The target is the UPF0102 protein ENQ61_04885 from Chloroflexota.

Target sequence: MANTKSTKHTPNKHHTGQRGETAAAAYLQANGYTIVGMNWRCKVGEIDIIARAADGLYVFVEVRTRESIDTAFESVTPHKREKMIRAAYAYADIHPDADENWRIDVIAVVLTLDQPIIQHVQDALDW

Starting nanobody, numbered sequentially along the chain: QVQLVESGGGLVQPGRSLRLSCAASGYISDNAVFAWYRQAPGKQRELVASILPDGTAYYADSVKGRFTISRDNGKNTVYLQMNSLKPEDTAVYYCNVPDGDYWGQGTQVTVSS

Backbone model:
């Protein structure tokens, strides 16, 4: 039975997204990434997690939190893809060590009663 | 411009505790991550612990269960409580804000039997 609350607040979806982002950040750190920042915003877009891989590569992560992995990996719209790329360039403009030294990853998170289910797709926009 | 100043290092015997502090001055974003790194002579600098804006912490395996990172939201201060210290913990400890690549000057911790 889904834990549907009678008080279906916008905060309920927001809280789920925050838990997904925290789970993704924990996953990344456990897998050798350094978390640089969370929820970075600029005028042209936003980045859910900014991380660095062990080799120094900046990894900008889009976190998708859903009830199943399949739903979490529903295709990224061209508009969303463009906004993610614009945000990456905006970050690199003010952080020279990220200039031409980044990729975009997607992490799908399914929150469960126990451990979250995580699937990490590296270089998700490189096609 | 952000400045980071560490304090609390020293010489202690194995099994003892130290508490490191890092005071930050200047503007730091609400979504910033704080971290502690350490570097022993002749070794690469390594991540010890990090703390997310919501207080969630990560620890290197070598310090898990012995070290605790915390932050004081009101004072731009980050702490590292180091319990059950071992000779292998001997290093210069650095406070870091990864966003903007800000580093303190470091504080020496020496654990000697």
């Amino acid at each position: 039975m889904a834990n549907t609350k009678s008080t279906k607040h916008t905060p309920n979806k927001h809280h789920t997204g925050q838990r997904g982002e925290t789970a993704a950040a924990a996953y990344l750190q456990a897998n050798g990434y350094t978390i640089v920042g969370m929820n970075w915003r600029c005028k042209v877009g936003e980045i859910d997690i900014i991380a660095r891989a062990a080799d120094g590569l900046y990894v900008f992560v889009e976190v998708r939190t859903r009830e199943s992995i399949d739903t979490a990996f529903e295709s990224v719209t061209p508009h969303k893809r463009e906004k993610m790329i614009r945000a990456a360039y905006a970050y690199a403009d003010i952080h020279p060590d990220a200039d031409e030294n980044w990729r975009i990853d997607v992490i799908a998170v399914v929150l469960t009663l126990d451990q979250p289910i995580i699937q990490h797709v590296q270089d998700a926009l490189d096609w | 411009q952000v400045q980071l100043v560490e304090s609390g290092g020293g010489l202690v015997q194995p099994g003892r505790s130290l508490r490191l502090s890092c005071a930050a001055s200047g503007y730091i974003s609400d979504n910033a991550v704080f971290a502690w790194y350490r570097q022993a002579p002749g070794k690469q600098r390594e991540l010890v612990a990090s703390i997310l804006p919501d207080g969630t912490a990560y620890y290197a395996d070598s310090v898990k269960g012995r070290f605790t990172i915390s932050r004081d939201n009101g004072k731009n201060t980050v702490y590292l409580q180091m319990n059950s210290l071992k000779p292998e913990d001997t290093a210069v400890y650095y406070c870091n804000v990864p966003d903007g690549d800000y580093w303190g000057q470091g504080t020496q911790v020496t654990v000697s039997s």

All structures and binding effects described here are computed predictions, with no laboratory measurement behind them.

Q: What happens when the binder changes N to T at position 31 in CDR1 and S to I at position 50 in CDR2?

A: This variant is predicted to impair binding. N31 hydrogen-bonds to the backbone of target M38 and N39, and S50 to target Q29. The variant has no reliable docked structure, so neither replacement can be singled out. The starting design remains the template.

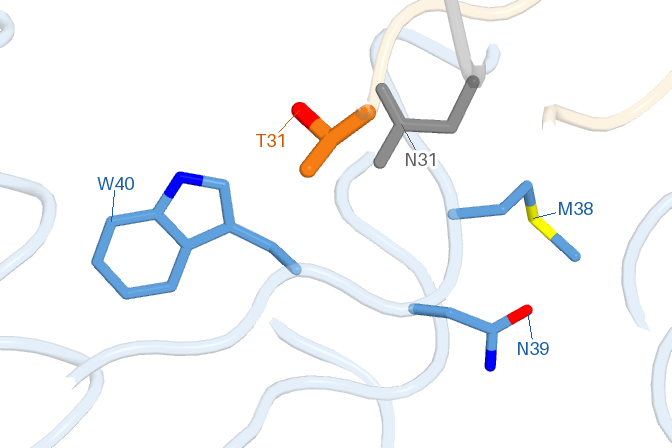
N to T at position 31 beside target M38, N39 and W40, with the old side chain gray, the new one orange and target residues blue. In every panel, a dashed line is a polar contact in that particular model; the discussion ignores those that don't recur across predictions.

Q: What about N to S at position 31 with L to F at position 52 in CDR2?

A: The pair is predicted to strengthen binding and becomes the template. S31 keeps the backbone-to-backbone bond with target M38, loses the N39 bond and meets W40. Where L52 only grazed target A25 and I35, F52 rests against A25 and M38. Binder T56 now hydrogen-bonds to target T22. Fuller nonpolar contact may help, though the credit cannot be divided.

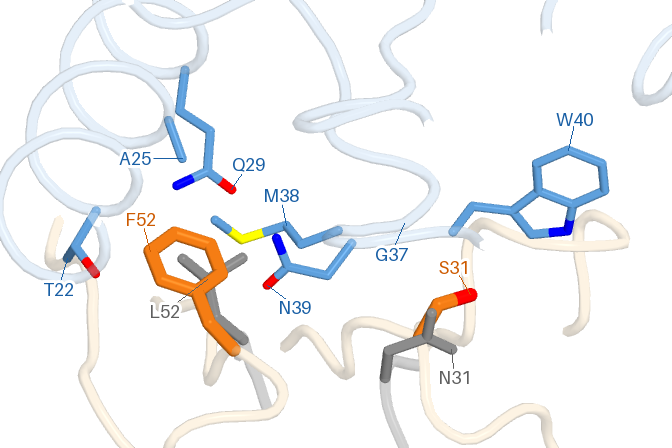
N to S at position 31 and L to F at position 52, near target A25, M38 and W40.

Q: How does V to I at position 33 in CDR1 fare?

A: It is predicted to be severely damaging. V33 sits against I35 and G37 on a target strand, while I33 yields no dependable pose. The added carbon may fit awkwardly there, although no contacts are available to confirm this.

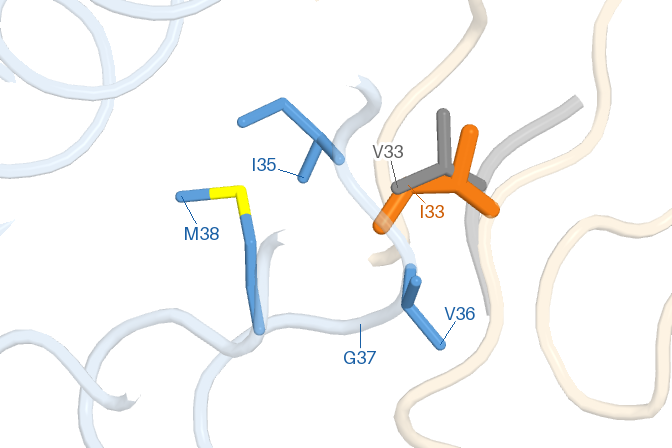
V to I at position 33, beside target I35 through M38.

Q: And S to A at position 50?

A: Much weaker binding is predicted. Alanine lacks the hydroxyl that lets S50 hydrogen-bond to Q29 on a target helix, and the complex becomes uncertain. Since nothing else changes, that small polar group appears important.

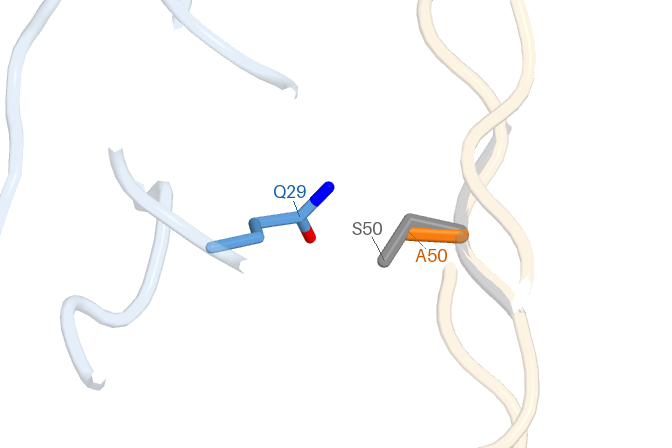
S to A at position 50, laid onto the template's pose near target Q29.

Q: What follows from Y to R at position 58 in CDR2 and D to Y at position 99 in CDR3?

A: The variant is predicted to bind more weakly. Y58 touches target A26 and Q29, but R58 keeps only A26. Y99 retains the contact D99 makes with target V36, adds W40, Y91 and H95, and hydrogen-bonds to W40. Meanwhile, binder framework residue L47 leaves Q29, and T56 loses its bond to T22. Losses along the helix may outweigh the gains.

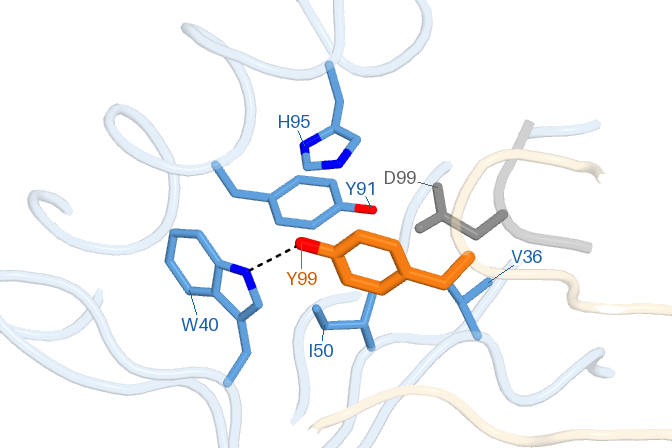
D to Y at position 99, among target V36, W40, Y91 and H95.

Q: What if S to D at position 31 accompanies S to I at position 50?

A: This is predicted to be very harmful. S31 holds target M38 and W40, and S50 bonds to Q29, but the variant cannot be placed reliably. Losing the hydroxyl at 50 could suffice, leaving the role of aspartate's charge unknown.

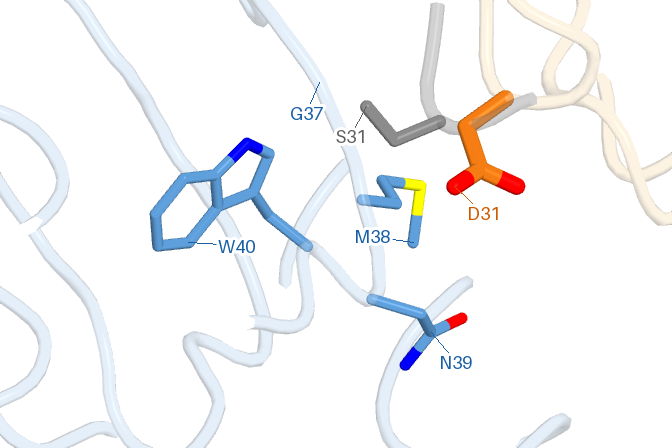
S to D at position 31, laid onto the template's pose near target M38 and W40.

Q: Consider S to M at position 31 and D to L at position 99. What results?

A: Together they are predicted to impair binding greatly. Nonpolar side chains replace polar ones beside target M38, W40 and V36. That seems a reasonable match, yet no trustworthy pose emerges, and the cause is unresolved.

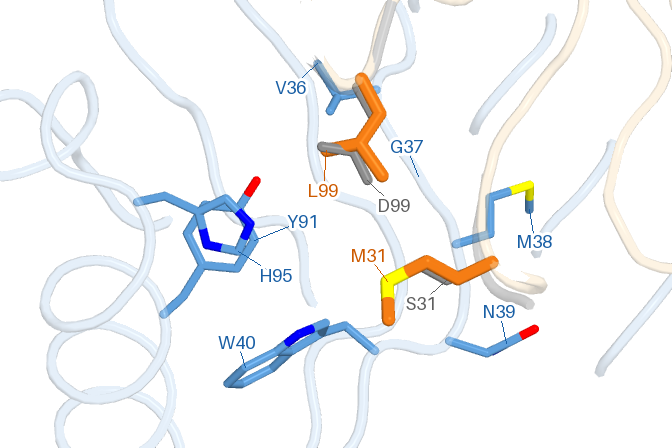
S to M at position 31 and D to L at position 99, near target V36, M38 and W40.

Q: What does Y to I at position 58 do?

A: It is predicted to improve binding greatly, and this variant becomes the template. Y58 meets target A26 and Q29, whereas I58 lies across T22, A25 and A26. Binder V33 also gains target V36, although T56 loses its bond to T22. A compact, branched hydrocarbon probably suits this helix face, whose alanines leave a shallow nonpolar surface.

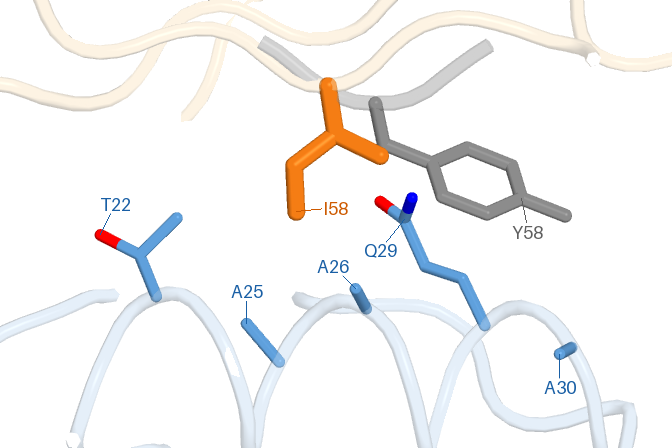
Y to I at position 58, against target T22, A25, A26 and Q29.

Q: How do S to W at position 31 and P to W at position 98 in CDR3 fare?

A: They are predicted to be highly damaging. S31 adjoins target M38 and W40, and P98 touches T34. With two tryptophans, the docking is uncertain. Crowding or the loss of proline's rigidity could be responsible.

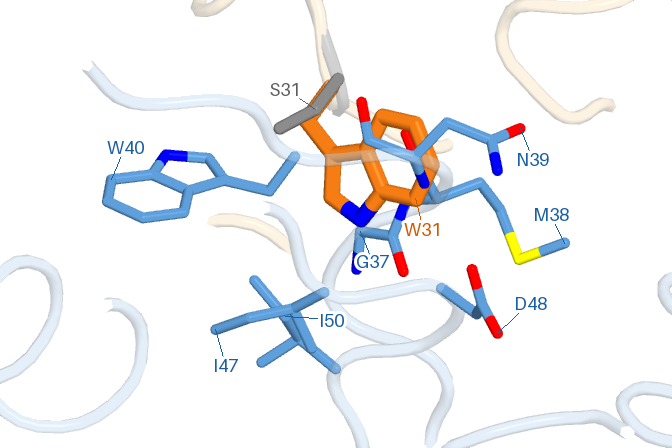
S to W at position 31, laid onto the template's pose near target M38 and W40.

Q: What about S to T at position 29 in CDR1 with S to R at position 50?

A: This variant is predicted to bind far more weakly, and it has no convincing pose. Binder S29 only brushes target W40, so suspicion falls more on position 50, where long, charged arginine may not reproduce serine's short bond to target Q29.

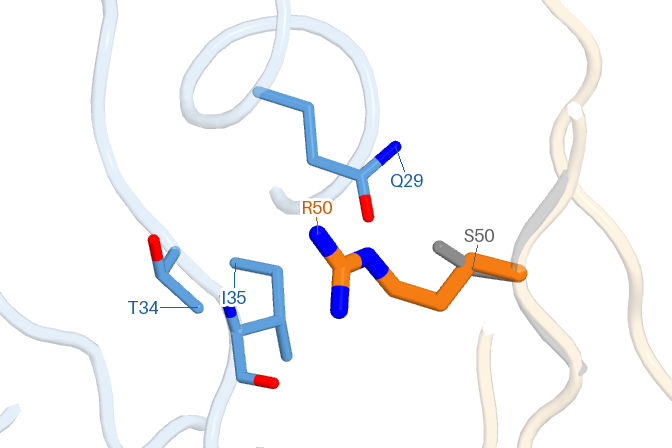
S to R at position 50, laid onto the template's pose near target Q29, T34 and I35.

Q: And S to M at position 29 with S to N at position 31?

A: The combination is predicted to weaken binding sharply. Both serines lie near target W40, and no reliable arrangement is found for their successors. N31 bonds to target M38 in the starting design, so methionine or the changed context may be at fault.

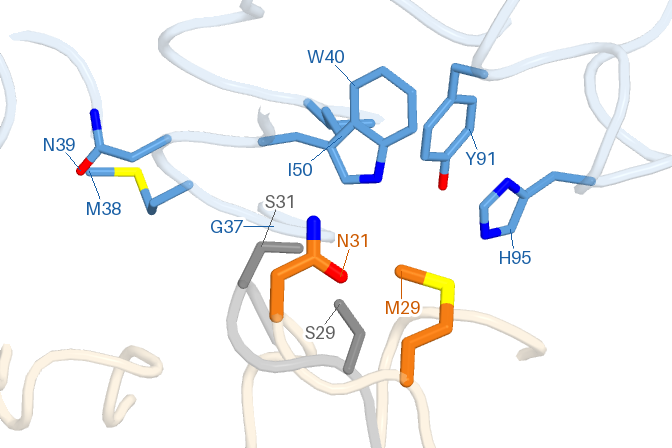
S to M at position 29 and S to N at position 31, near target M38, N39 and W40.

Q: What comes of P to W at position 53 in CDR2 and D to Y at position 99?

A: The pair is predicted to be very harmful. P53 rests on target M38 and D99 on V36, but the variant's placement is unclear. Y99 has docked in an earlier variant, which tentatively points to bulky W53.

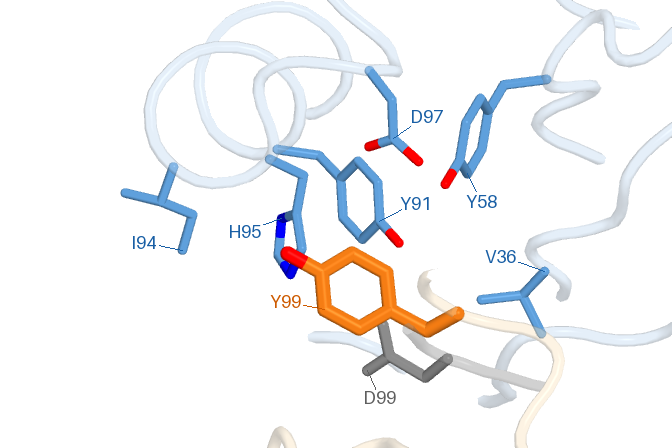
D to Y at position 99, near target V36, Y91 and H95.

Q: What happens with S to P at position 50 and F to Y at position 52?

A: Binding is predicted to be greatly impaired. P50 still touches target Q29 but cannot hydrogen-bond to it as serine does. Y52 keeps the A25 and M38 contacts of F52 and adds target I35. The lost bond and a hydroxyl among nonpolar neighbors are both plausible costs.

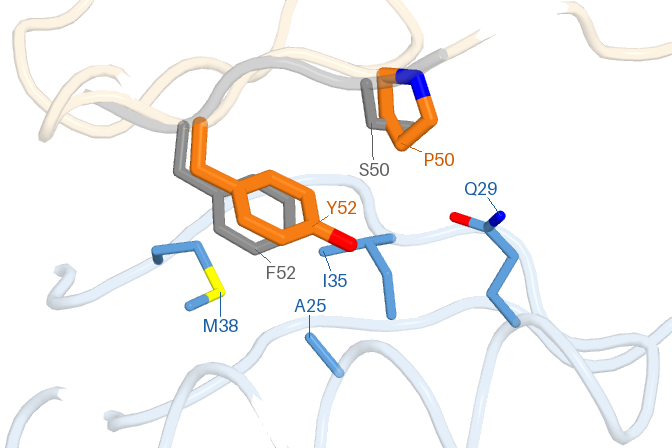
S to P at position 50 and F to Y at position 52, near target A25, Q29, I35 and M38.

Q: How about S to G at position 31 with D to Q at position 54 in CDR2?

A: These are predicted to weaken binding substantially. G31 keeps the backbone bond to target M38 but has no side chain to reach W40. D54 touches and hydrogen-bonds to target Q18, which Q54 merely skims. Binder P53 also loses M38, so several small losses may add up.

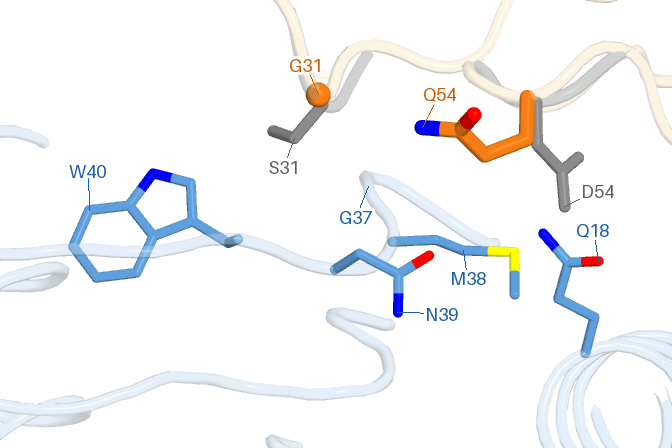
S to G at position 31 and D to Q at position 54, near target Q18, M38 and W40.

Q: What does F to Y at position 52 do alone?

A: It is predicted to be strongly damaging. Y52 again adds target I35 to A25 and M38. Binder V33 gains a backbone bond to target V36, and T56 meets T22. However, I58 loses T22 and A25, and L47 loses Q29. The added hydroxyl may shift the binder away from its fit on the helix.

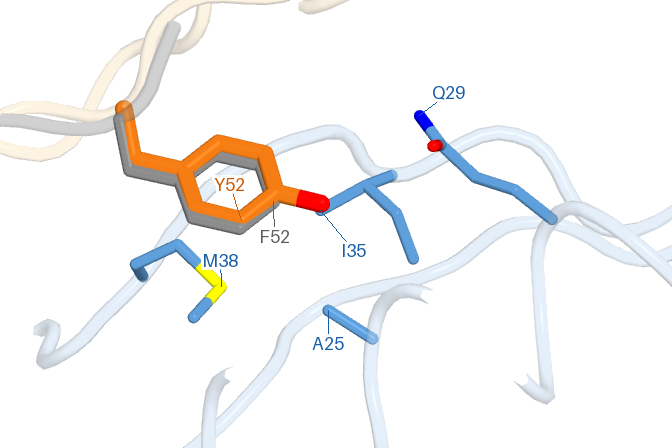
F to Y at position 52, among target A25, Q29, I35 and M38.

Q: What results from S to Y at position 31 and F to L at position 52?

A: This variant is predicted to bind more tightly and becomes the template. Y31 preserves the contacts with target M38 and W40 and adds a hydrogen bond to H95, a reach serine lacks. L52 keeps M38 and trades A25 for T22. Binder V33 gains a backbone bond to target V36, P98 meets I35, and T56 takes over T22 from I58. Tyrosine's reach may help, but neither replacement is tested alone.

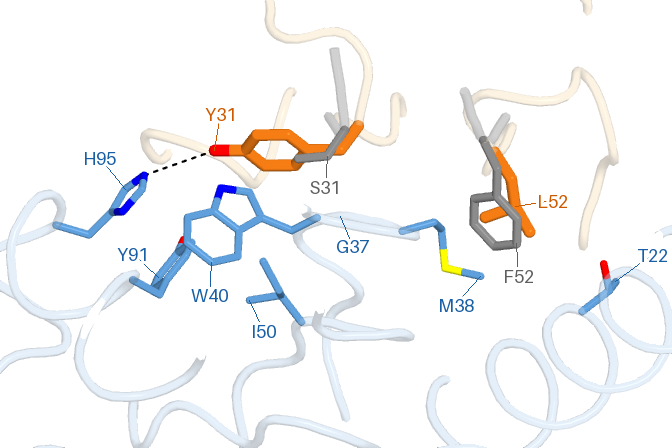
S to Y at position 31 and F to L at position 52, near target T22, M38, W40 and H95.

Q: What about F to M at position 34 in CDR1 with I to Y at position 58?

A: Far weaker binding is predicted. Neither residue at 34 makes lasting target contact. I58 covers target A25, A26 and Q29, while Y58 keeps only Q29. Binder L47 loses Q29 and P98 loses I35, though D99 gains hydrogen bonds to target Y91 and H95. This fits a preference for isoleucine, but M34 could also matter indirectly.

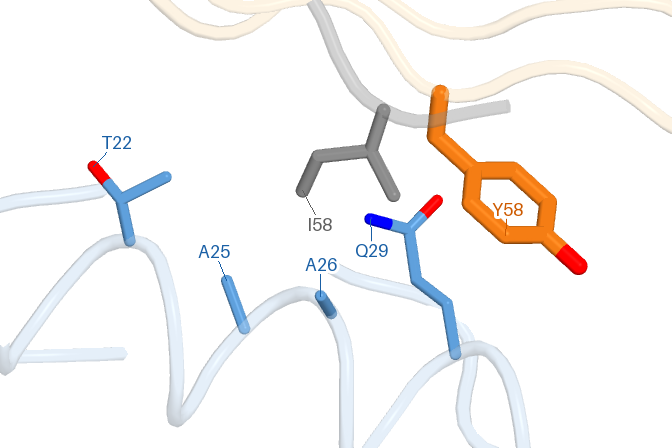
I to Y at position 58, beside target T22, A25, A26 and Q29.

Q: How do V to F at position 33 and P to N at position 53 fare?

A: They are predicted to be highly harmful. F33 keeps target I35, G37 and the backbone bond to V36, but trades its packing against V36 for M38. N53 loses proline's contact with M38, and binder P98 leaves I35. Either replacement could be responsible. Since phenylalanine docks where isoleucine did not, size alone cannot explain position 33.

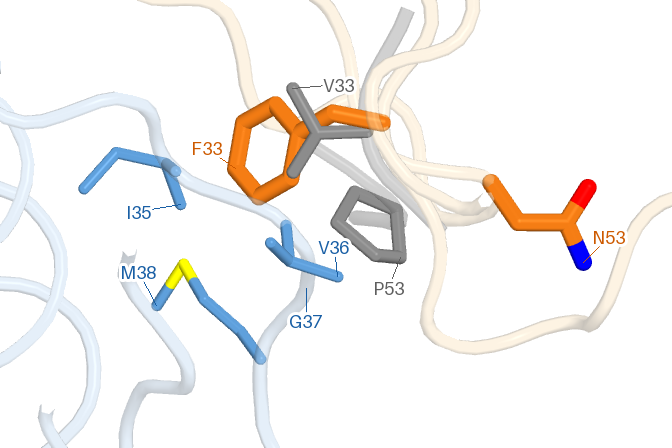
V to F at position 33 and P to N at position 53, near target I35 through M38.

The best design overall carries N to Y at position 31 and Y to I at position 58, with position 52 back at leucine. It has a confidently modelled interface and is predicted to bind far more tightly than the start.

Its sequence: QVQLVESGGGLVQPGRSLRLSCAASGYISDYAVFAWYRQAPGKQRELVASILPDGTAIYADSVKGRFTISRDNGKNTVYLQMNSLKPEDTAVYYCNVPDGDYWGQGTQVTVSS

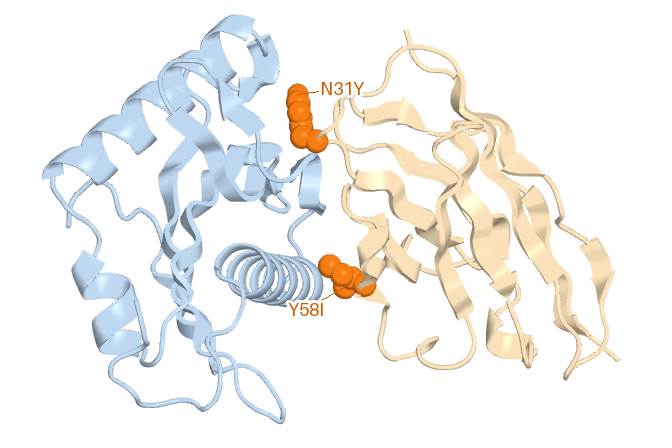
The whole final complex, with the target pale blue, the binder pale orange and side chains that differ from the start as orange spheres.

The predictions favor a binder that holds both the target's helix from T22 to Q29 and its strand from T34 to M38. On the helix, they favor compact, nonpolar I58 over A25 and A26, a small hydrogen-bonding serine at 50 facing Q29, and support from L47 and T56. Position 52 suits a nonpolar leucine or phenylalanine against target M38, with P53 alongside. On the strand, they favor backbone bonds from binder positions 31 and 33, valine at 33, and P98 and D99 near target V36. Tyrosine at 31 extends the interface to target W40 and H95.

The clearest replacements to avoid are isoleucine at 33, alanine at 50 and tyrosine at 52, each predicted to be very damaging alone. Tryptophans and replacements at 29, 53, 54 and 99 fare poorly too, though only in combinations. Extra contacts elsewhere are not expected to compensate for a looser hold on the helix.